The target is a type IV pilus assembly PilZ domain protein from Candidatus Omnitrophota, and the sequence shown may be a single domain of it. Its binding site is formed by beta strands and the loops beside them.

Target sequence: MPRIKTHVPIRYKKLHGGESSEGCGSLSKNISTGGIHFRTNEFISMASRLILEIDLPMLNKPIRAISKVAWIRKAGSSDDYEVGNQFLEISKKDKALLSEYVDSVSLYNNEGTTPTEKK

The binder is a 68-residue minibinder with three helices, which begins without a reliably predicted position on the target.

Starting binder sequence: NLRELREAAEDERFEVKVEKYEVEDKINSSPEVQVYQYLMEIRKYIGKDDYKMARILLKELEKFLKKQ

In silico complex, binder last:
């Protein structure tokens, strides 16, 4: 599963014991069809489950997923944390949209991606 | 129309999954287990000489215990 560097807005809230009904806003660091890495200004315990809303740039509404926090690291220069998430549930439609986005960014980042031909 | 019906069904299925995981978290989450998890994580970071993370975890454990 390709993982691309992209900074898309996300909102998350904790599935159990959540503090905000609107969720916390953040930006992704990278994303794949199986997971998302984002930065946050709060600690999230490992194995926490989150409801994610991910604002892909070509869509009018966010895609939604349930994820598990797989790892957390403190960002070295601040009180920020980096959180790695594994998707547990995502609808077929939203996964297709995410896959299309990941593919489009992968093609854009590969500037040498031109039709092959002899000469 | 048919597309709207399919999308509504997918949204309903997603909400059912949210409820399922909420139930699982309640069943598998006890204060004693959570304290144990915090202590194991604190011990891990101390073993790595990452005292900043260990201190953060101690503060979170304190907050958790105050809510009990």
């Amino acid at each position: 599963m390709p993982r691309i560097k992209t900074h898309v807005p996300i909102r998350y809230k904790k599935l159990h014991g959540g503090e905000s009904s609107e969720g916390c806003g953040s930006l992704s660091k990278n994303i794949s069809t199986g997971g998302i890495h984002f930065r946050t200004n709060e600690f999230i315990s490992m194995a926490s489950r989150l409801i994610l809303e991910i604002d892909l740039p070509m869509l009018n509404k966010p895609i939604r997923a349930i994820s598990k926090v797989a790892w957390i690291r403190k960002a070295g220069s601040s009180d920020d944390y980096e959180v790695g998430n594994q998707f547990l549930e995502i609808s077929k439609k939203d996964k297709a949209l995410l896959s299309e986005y990941v593919d489009s960014v992968s093609l854009y980042n590969n500037e040498g991606t031109t039709p092959t031909e002899k000469k | 129309n048919l597309r709207e019906l399919r999308e509504a069904a997918e949204d309903e299925r997603f909400e059912v999954k949210v409820e399922k995981y909420e139930v699982e978290d309640k069943i598998n989450s006890s204060p004693e287990v959570q304290v144990y998890q915090y202590l194991m994580e604190i011990r891990k970071y101390i073993g790595k000489d990452d005292y900043k993370m260990a201190r953060i975890l101690l503060k979170e454990l304190e907050k958790f215990l105050k809510k009990q």

All structures and binding effects here are predicted by computation, not measured in a laboratory. Each step mutates the template, meaning the best design so far, and is compared with it.

## Step 1: Position 41

Could Glu41Met boost the binder's affinity for the target?

Result: No, it is predicted to reduce binding. An acid on helix 2 becomes a flexible hydrophobic residue, but neither version docks convincingly, so contacts cannot explain the loss. The starting design remains the template.

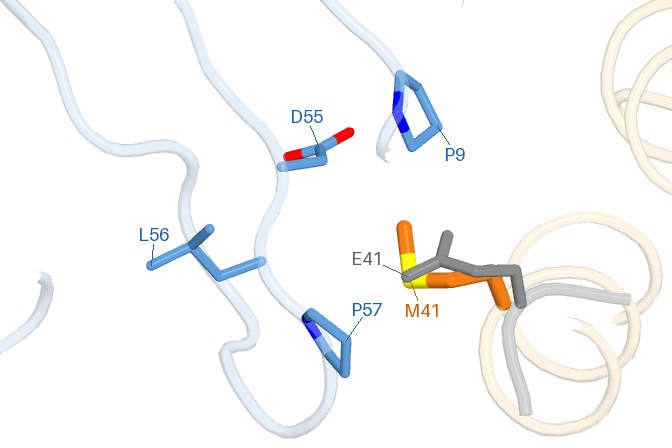
Glu41Met near target Pro9, Asp55, Leu56 and Pro57, with the old binder laid onto the new pose, the old side chain gray, the new one orange and target residues blue. The close-ups each come from a single predicted structure, whose polar contacts are dashed; the text counts only contacts that most of the models share.

## Step 2: Positions 15 and 48

How does Glu15Met/Lys48Ser rate: helpful, harmful or neutral?

Result: Neutral, by prediction. Met15 on helix 1 grazes target Arg64, while Ser48 on helix 2 finds no lasting partner. Removing these two charges brings no clear benefit, and neither mutation is kept.

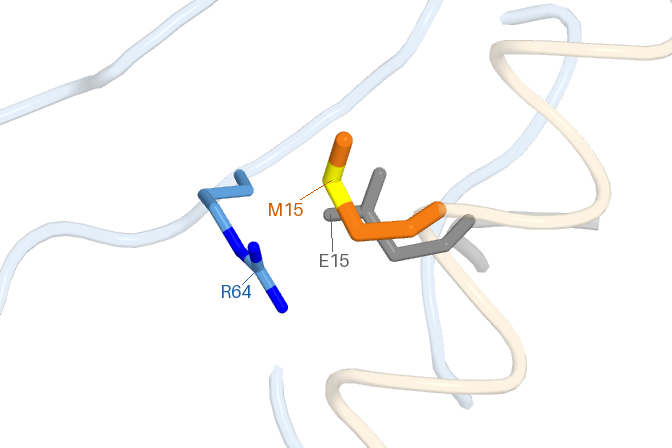
Glu15Met beside target Arg64.

## Step 3: Positions 7 and 60

Does Glu7Leu/Glu60Leu raise binding?

Result: It doesn't; it lowers predicted binding. Leucines replace acids on helices 1 and 3, yet the added hydrophobic surface gives the binder no definite placement. The pair is dropped, with no contacts to show which is responsible.

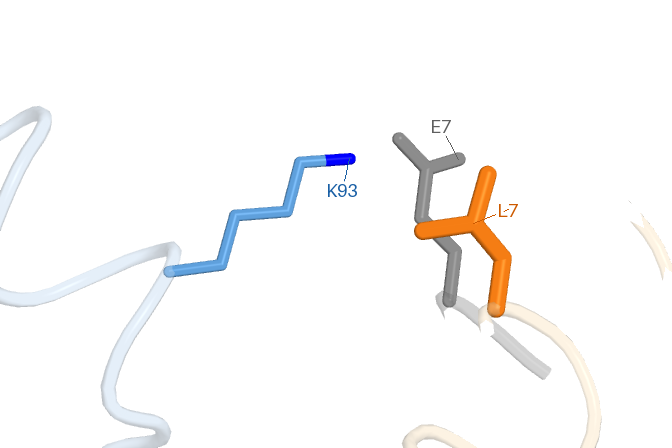
Glu7Leu beside target Lys93.

## Step 4: Positions 15, 60 and 67

Is it correct to say that Glu15Leu/Glu60Leu/Lys67Asp outperforms the template?

Result: No; it is predicted to underperform and is discarded. Two acids become hydrophobic and a charge reverses at the end of helix 3, with docking still uncertain. Glu60Leu has now appeared in two losing variants, though never alone.

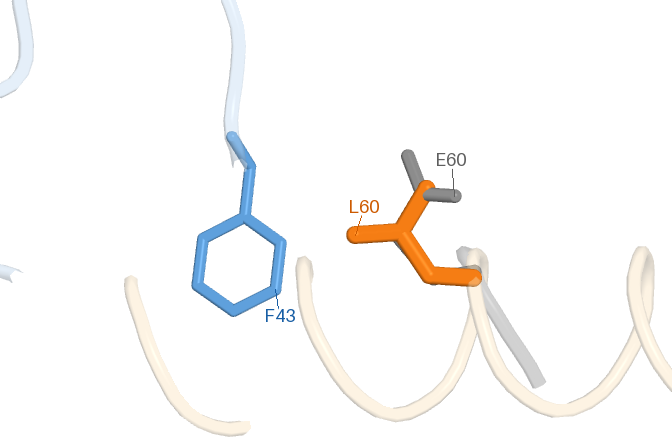
Glu60Leu beside target Phe43.

## Step 5: Positions 7 and 22

For Glu7Tyr/Glu22Ile, in which direction does binding move, if any?

Result: No directional change is predicted. An aromatic ring and a branched hydrophobic side chain replace two helix 1 acids without settling the binder onto the target. The template stays.

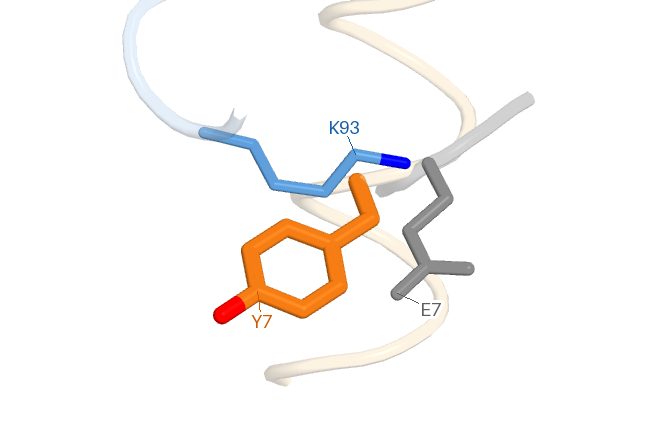
Glu7Tyr beside target Lys93.

## Step 6: Position 7

Could Glu7Leu alone boost affinity?

Result: No, binding is expected to stay level, and the mutation is not kept. The binder's placement remains unresolved. Since this helix 1 leucine is harmless alone, the loss in step 3 probably comes from Glu60Leu or from the combination.

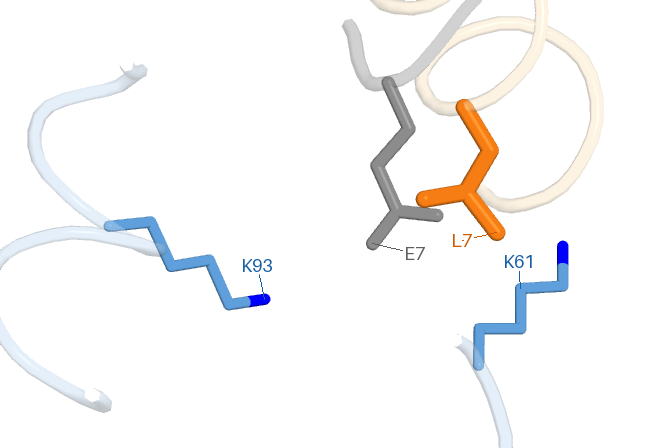
Glu7Leu with target Lys61 and Lys93.

## Step 7: Positions 7, 17 and 22

Does Glu7Gln/Lys17Leu/Glu22Ala help, hurt or make no difference?

Result: It helps predicted binding, and this variant becomes the template. The binder now has a defined position, with helix 1 against the target. Gln7 hydrogen-bonds to target Lys93, Leu17 rests against target Glu89, and Ala22 lightly brushes target Leu15.

Replacing three long, charged side chains may make this helix face cheaper to bury, since charges resist leaving water. No single mutation can be given the credit.

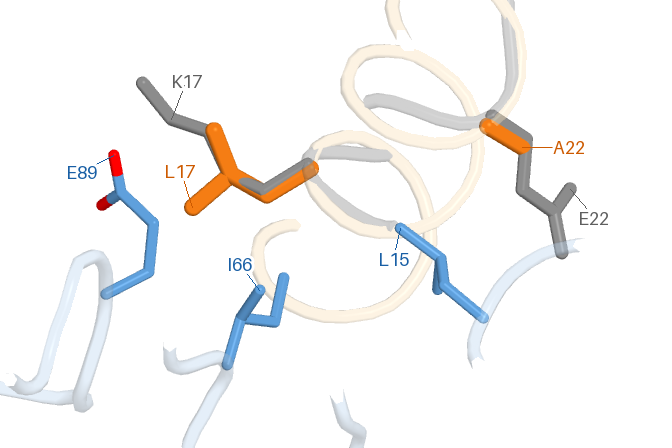
Lys17Leu/Glu22Ala with target Leu15, Ile66 and Glu89.

## Step 8: Position 45

Does Tyr45Val raise binding?

Result: It doesn't; predicted binding is flat, so tyrosine stays. Tyr45 on helix 2 hydrogen-bonds to the backbone of target Ile72, whereas the shorter valine only skims target Arg73.

Elsewhere, binder Asp11 gains a salt bridge to target Lys61, and binder Tyr21 leaves target Leu15. Binder Asp25 trades its salt bridge with target Arg49 for a hydrogen bond to target His16. The Tyr45 hydrogen bond seems dispensable, or else these shifts offset its loss.

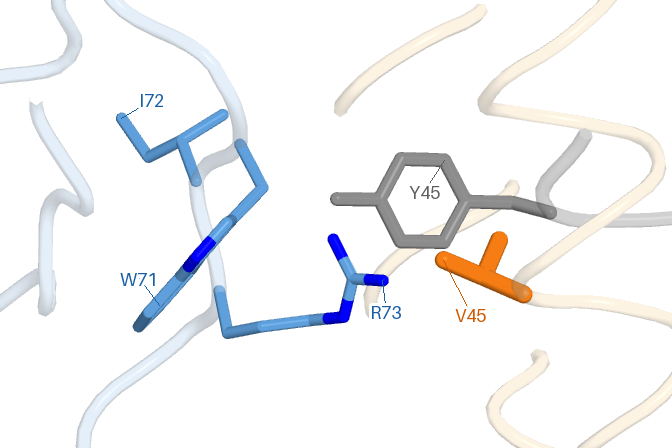
Tyr45Val with target Trp71, Ile72 and Arg73.

## Step 9: Positions 14, 22 and 45

Is it correct that Phe14Leu/Ala22Asp/Tyr45Met outperforms the template?

Result: No; it falls far short in predicted binding and is rejected. The binder no longer docks reliably. In the template, Phe14 on helix 1 lies across target Arg64, Ala65 and Ile66, a stretch of strand that leucine may cover poorly. Asp22 also brings a charge near hydrophobic target Leu15, and Met45 cannot make tyrosine's hydrogen bond. Any of these could contribute.

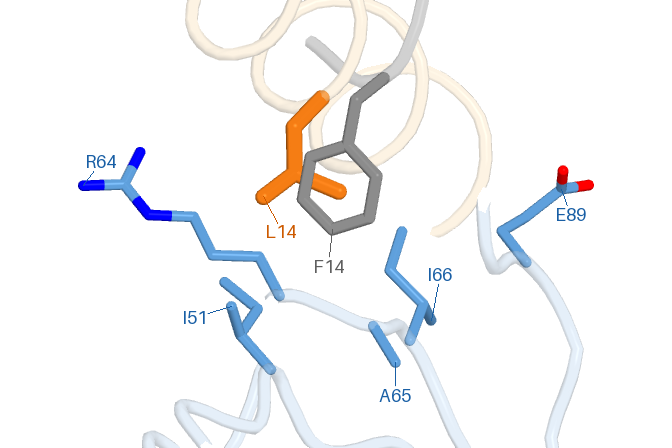
Phe14Leu with target Ile51, Arg64, Ala65, Ile66 and Glu89.

## Step 10: Positions 17 and 22

Which way, if either, does Leu17Asn/Ala22Val move binding?

Result: Downward; predicted binding deteriorates, and the template stands. The binder's position becomes uncertain. Polar asparagine may be a poor substitute for leucine against target Glu89. Valine is bulkier than the alanine beside target Leu15 and less suited to a helix, so either mutation could be costly.

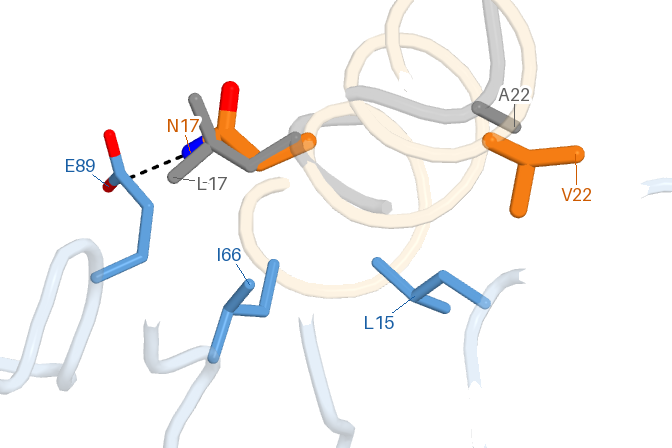
Leu17Asn/Ala22Val with target Leu15, Ile66 and Glu89.

## Step 11: Positions 18 and 22

Could Val18Phe/Ala22Tyr boost affinity?

Result: No, it is predicted to reduce binding sharply and is set aside. Val18 on helix 1 nestles against target Ile51 and Ile66, and Ala22 sits one turn further along. With two large rings here, no dependable docking remains, plausibly because they hold the helix away from the target's strands.

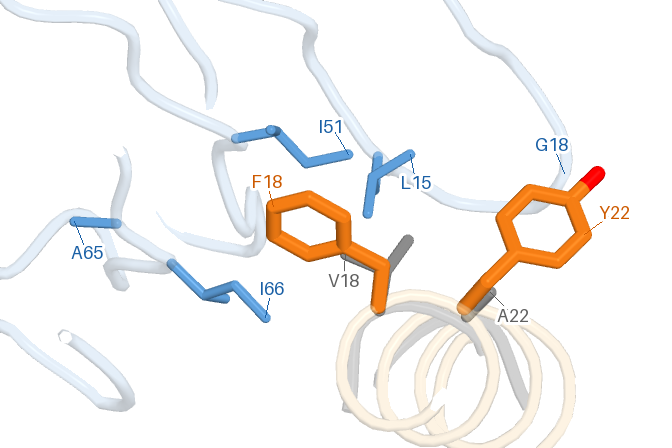
Val18Phe/Ala22Tyr with target Leu15, Gly18, Ile51, Ala65 and Ile66.

## Step 12: Position 15

How does Glu15Asp rate: helpful, harmful or neutral?

Result: Neutral in the prediction, so glutamate is retained. Both acids form a salt bridge with target Arg64, suggesting that side-chain length matters little here. Binder Gln7 gains packing against target Lys93 and binder Asp11 pairs with target Lys61, while binder Met53 loses contact with target Lys74.

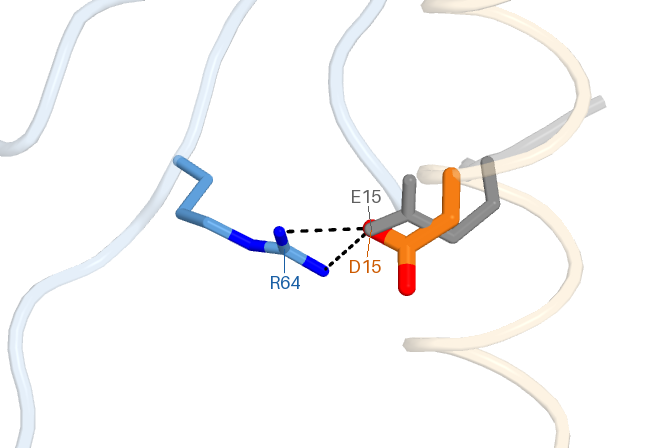
Glu15Asp beside target Arg64.

## Step 13: Positions 21, 38 and 60

Does Tyr21Phe/Tyr38Phe/Glu60Phe raise binding?

Result: It doesn't; it greatly lowers predicted binding and is not adopted. The defined binding arrangement disappears. In the template, Tyr21 on helix 1 sits among target Leu15, Arg49, Ile66, Leu88 and Glu89, hydrogen-bonding to the last. Phenylalanine lacks the hydroxyl for that bond.

This is a plausible cause, but two other contacts are also affected: Tyr38 on helix 2 just reaches target Phe43 and Ser45, and Glu60 on helix 3 leans on target Phe43.

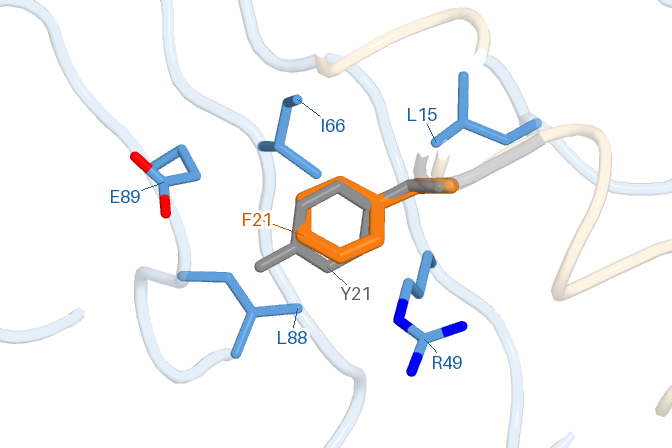
Tyr21Phe with target Leu15, Arg49, Ile66, Leu88 and Glu89.

## Step 14: Positions 10, 14 and 45

Is it correct that Glu10Asp/Phe14Tyr/Tyr45Ile outperforms the template?

Result: No; it is predicted to underperform by a wide margin and is dropped. Its placement on the target is unclear. Binder Glu10 has only glancing contact with target Ser91 and Lys93, and position 45 has already tolerated valine. Suspicion therefore falls on Phe14Tyr, whose hydroxyl may fit badly against target Arg64, Ala65 and Ile66, though it is not tested alone.

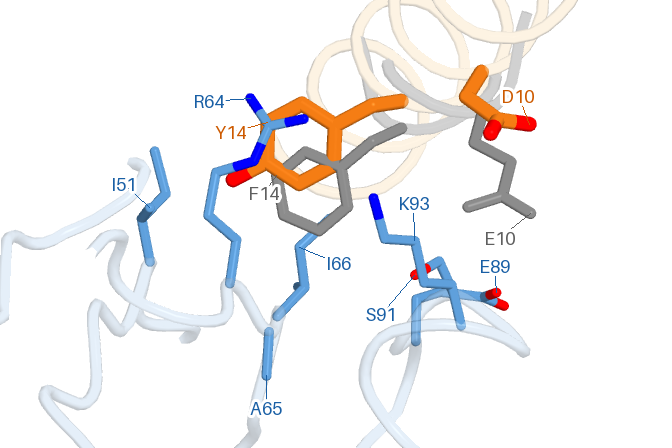
Glu10Asp/Phe14Tyr with target Ile51, Arg64, Ile66, Ser91 and Lys93.

## Step 15: Position 57

For Leu57Gly, in which direction does binding move, if any?

Result: Upward; predicted binding improves greatly, making this the new template. Leu57 on helix 3 presses against target Phe43 and Met46, whereas glycine makes no persistent contact. Binder Glu41 now meets and hydrogen-bonds to target Ser45, and binder Gln7 adds packing against target Lys93. Binder Tyr45 loses its hydrogen bond to the backbone of target Ile72.

Glycine usually destabilizes a helix, but removing the leucine may let this target loop settle closer to helix 2. A side chain can touch the target and still obstruct a better fit.

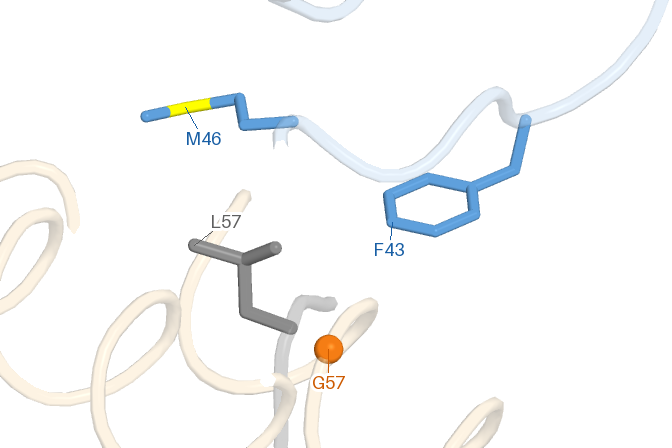
Leu57Gly with target Phe43 and Met46.

## Step 16: Positions 24 and 53

Could Glu24Leu/Met53Trp boost affinity?

Result: No, a large drop in binding is predicted, and the template is unchanged. The variant has no settled position. Leucine cannot keep the salt bridge from Glu24 on helix 1 to target Arg49. On helix 3, flexible Met53 fits among target Phe43, Ile72, Arg73, Lys74 and Tyr81, where a rigid tryptophan may be too large.

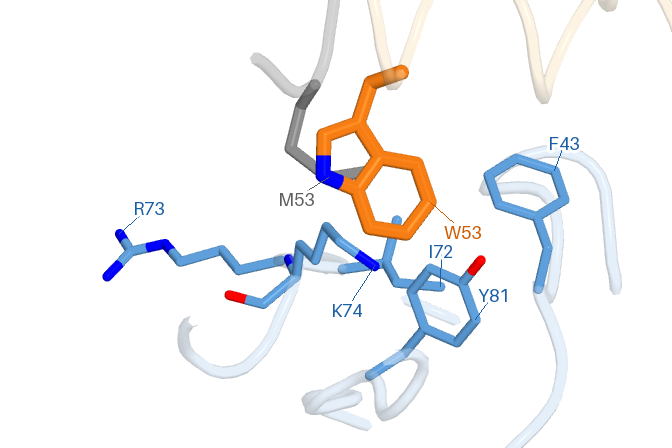
Met53Trp with target Phe43, Ile72, Arg73, Lys74 and Tyr81.

## Step 17: Positions 7 and 10

Does Gln7Asn/Glu10His help, hurt or make no difference?

Result: It helps predicted binding, and both mutations join the template. Gln7's hydrogen bond and packing with target Lys93 disappear, as does Glu10's faint contact with target Ser91 and Lys93. Neither replacement engages the target consistently.

Further along helix 1, Phe14 gains contact with target Ile51, while Asp25 meets target Leu15 and hydrogen-bonds to the backbone of target His16. Binder Tyr21 leaves target Leu15, and binder Glu24 and Asp25 lose their salt bridges to target Arg49. The helix may be seated better, but the mutated residues' own contacts do not explain the gain.

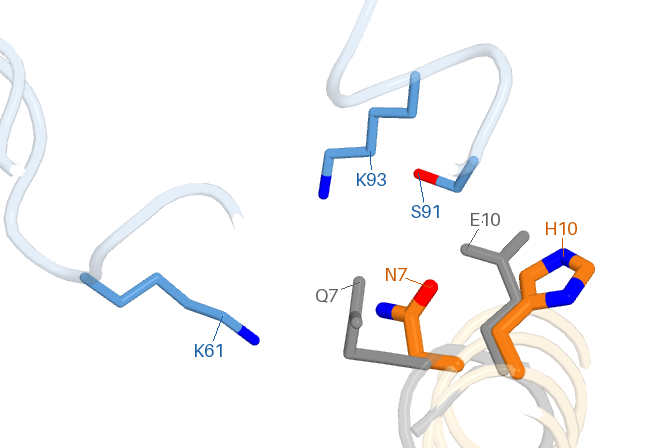
Gln7Asn/Glu10His with target Lys61, Ser91 and Lys93.

## Step 18: Positions 15 and 45

Does Glu15Ile/Tyr45Phe raise binding?

Result: It doesn't; predicted binding falls steeply, and the pair is rejected. Phe45 preserves tyrosine's packing against target Met46 and Ile72, but Ile15 loses the salt bridge to target Arg64. Binder Asp25 also gives up target Leu15 and its hydrogen bonds to the backbone of target His16 and Gly17.

Binder Glu24 and Asp25 regain their salt bridges to target Arg49, and binder Asn7 hydrogen-bonds to target Lys93, evidently without compensating. The lost acid at position 15 is a plausible cause, although Tyr45Phe may contribute. Methionine is tolerated at 15 in step 2, perhaps because that template has no established interface to disrupt.

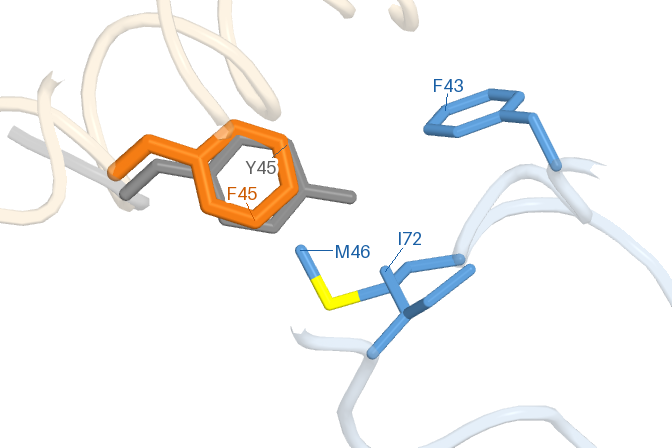
Tyr45Phe with target Phe43, Met46 and Ile72.

## The resulting design

The best design comes from step 17. It carries Glu7Asn/Glu10His/Lys17Leu/Glu22Ala/Leu57Gly and is predicted to bind far better than the start, through a confidently modelled interface.

Final binder sequence: NLRELRNAAHDERFEVLVEKYAVEDKINSSPEVQVYQYLMEIRKYIGKDDYKMARIGLKELEKFLKKQ

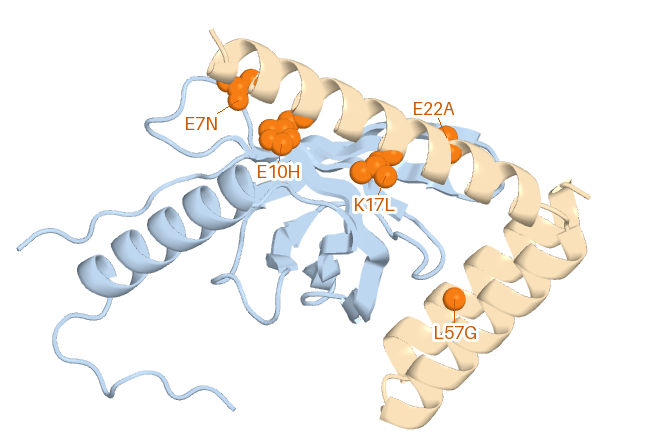
The whole final complex, with the target pale blue, the binder pale orange and side chains that differ from the start shown as orange spheres.

## What this target wants from a binder

The predictions favor a largely hydrophobic face on helix 1. Phe14 and compact Val18 cover target Ile51 and Ile66, Leu17 rests on target Glu89, and Tyr21 supplies both a ring for packing and a hydrogen bond to that glutamate. Acids flank this face: binder Asp11 and Glu15 pair with target Arg64, while binder Asp25 hydrogen-bonds to the target backbone from His16 to Gly18.

On helix 2, they favor a polar Glu41 bonding to target Ser45 and the backbone of target Met46, with Tyr45 against target Met46 and Ile72. On helix 3, hydrophobic Met53 and Ile56 meet target Phe43, Lys74 and Tyr81, and Glu60 also contacts target Phe43. Glycine in place of leucine at binder position 57 is the one gain traced to a single mutation.

The predictions argue against added bulk at binder positions 18, 22 and 53, replacing Phe14, a polar residue at 17, removing Tyr21's hydroxyl, and hydrophobic replacements for the acids at 15, 41 and 60. Apart from position 41, these cautions rest on combined mutations and remain inferences.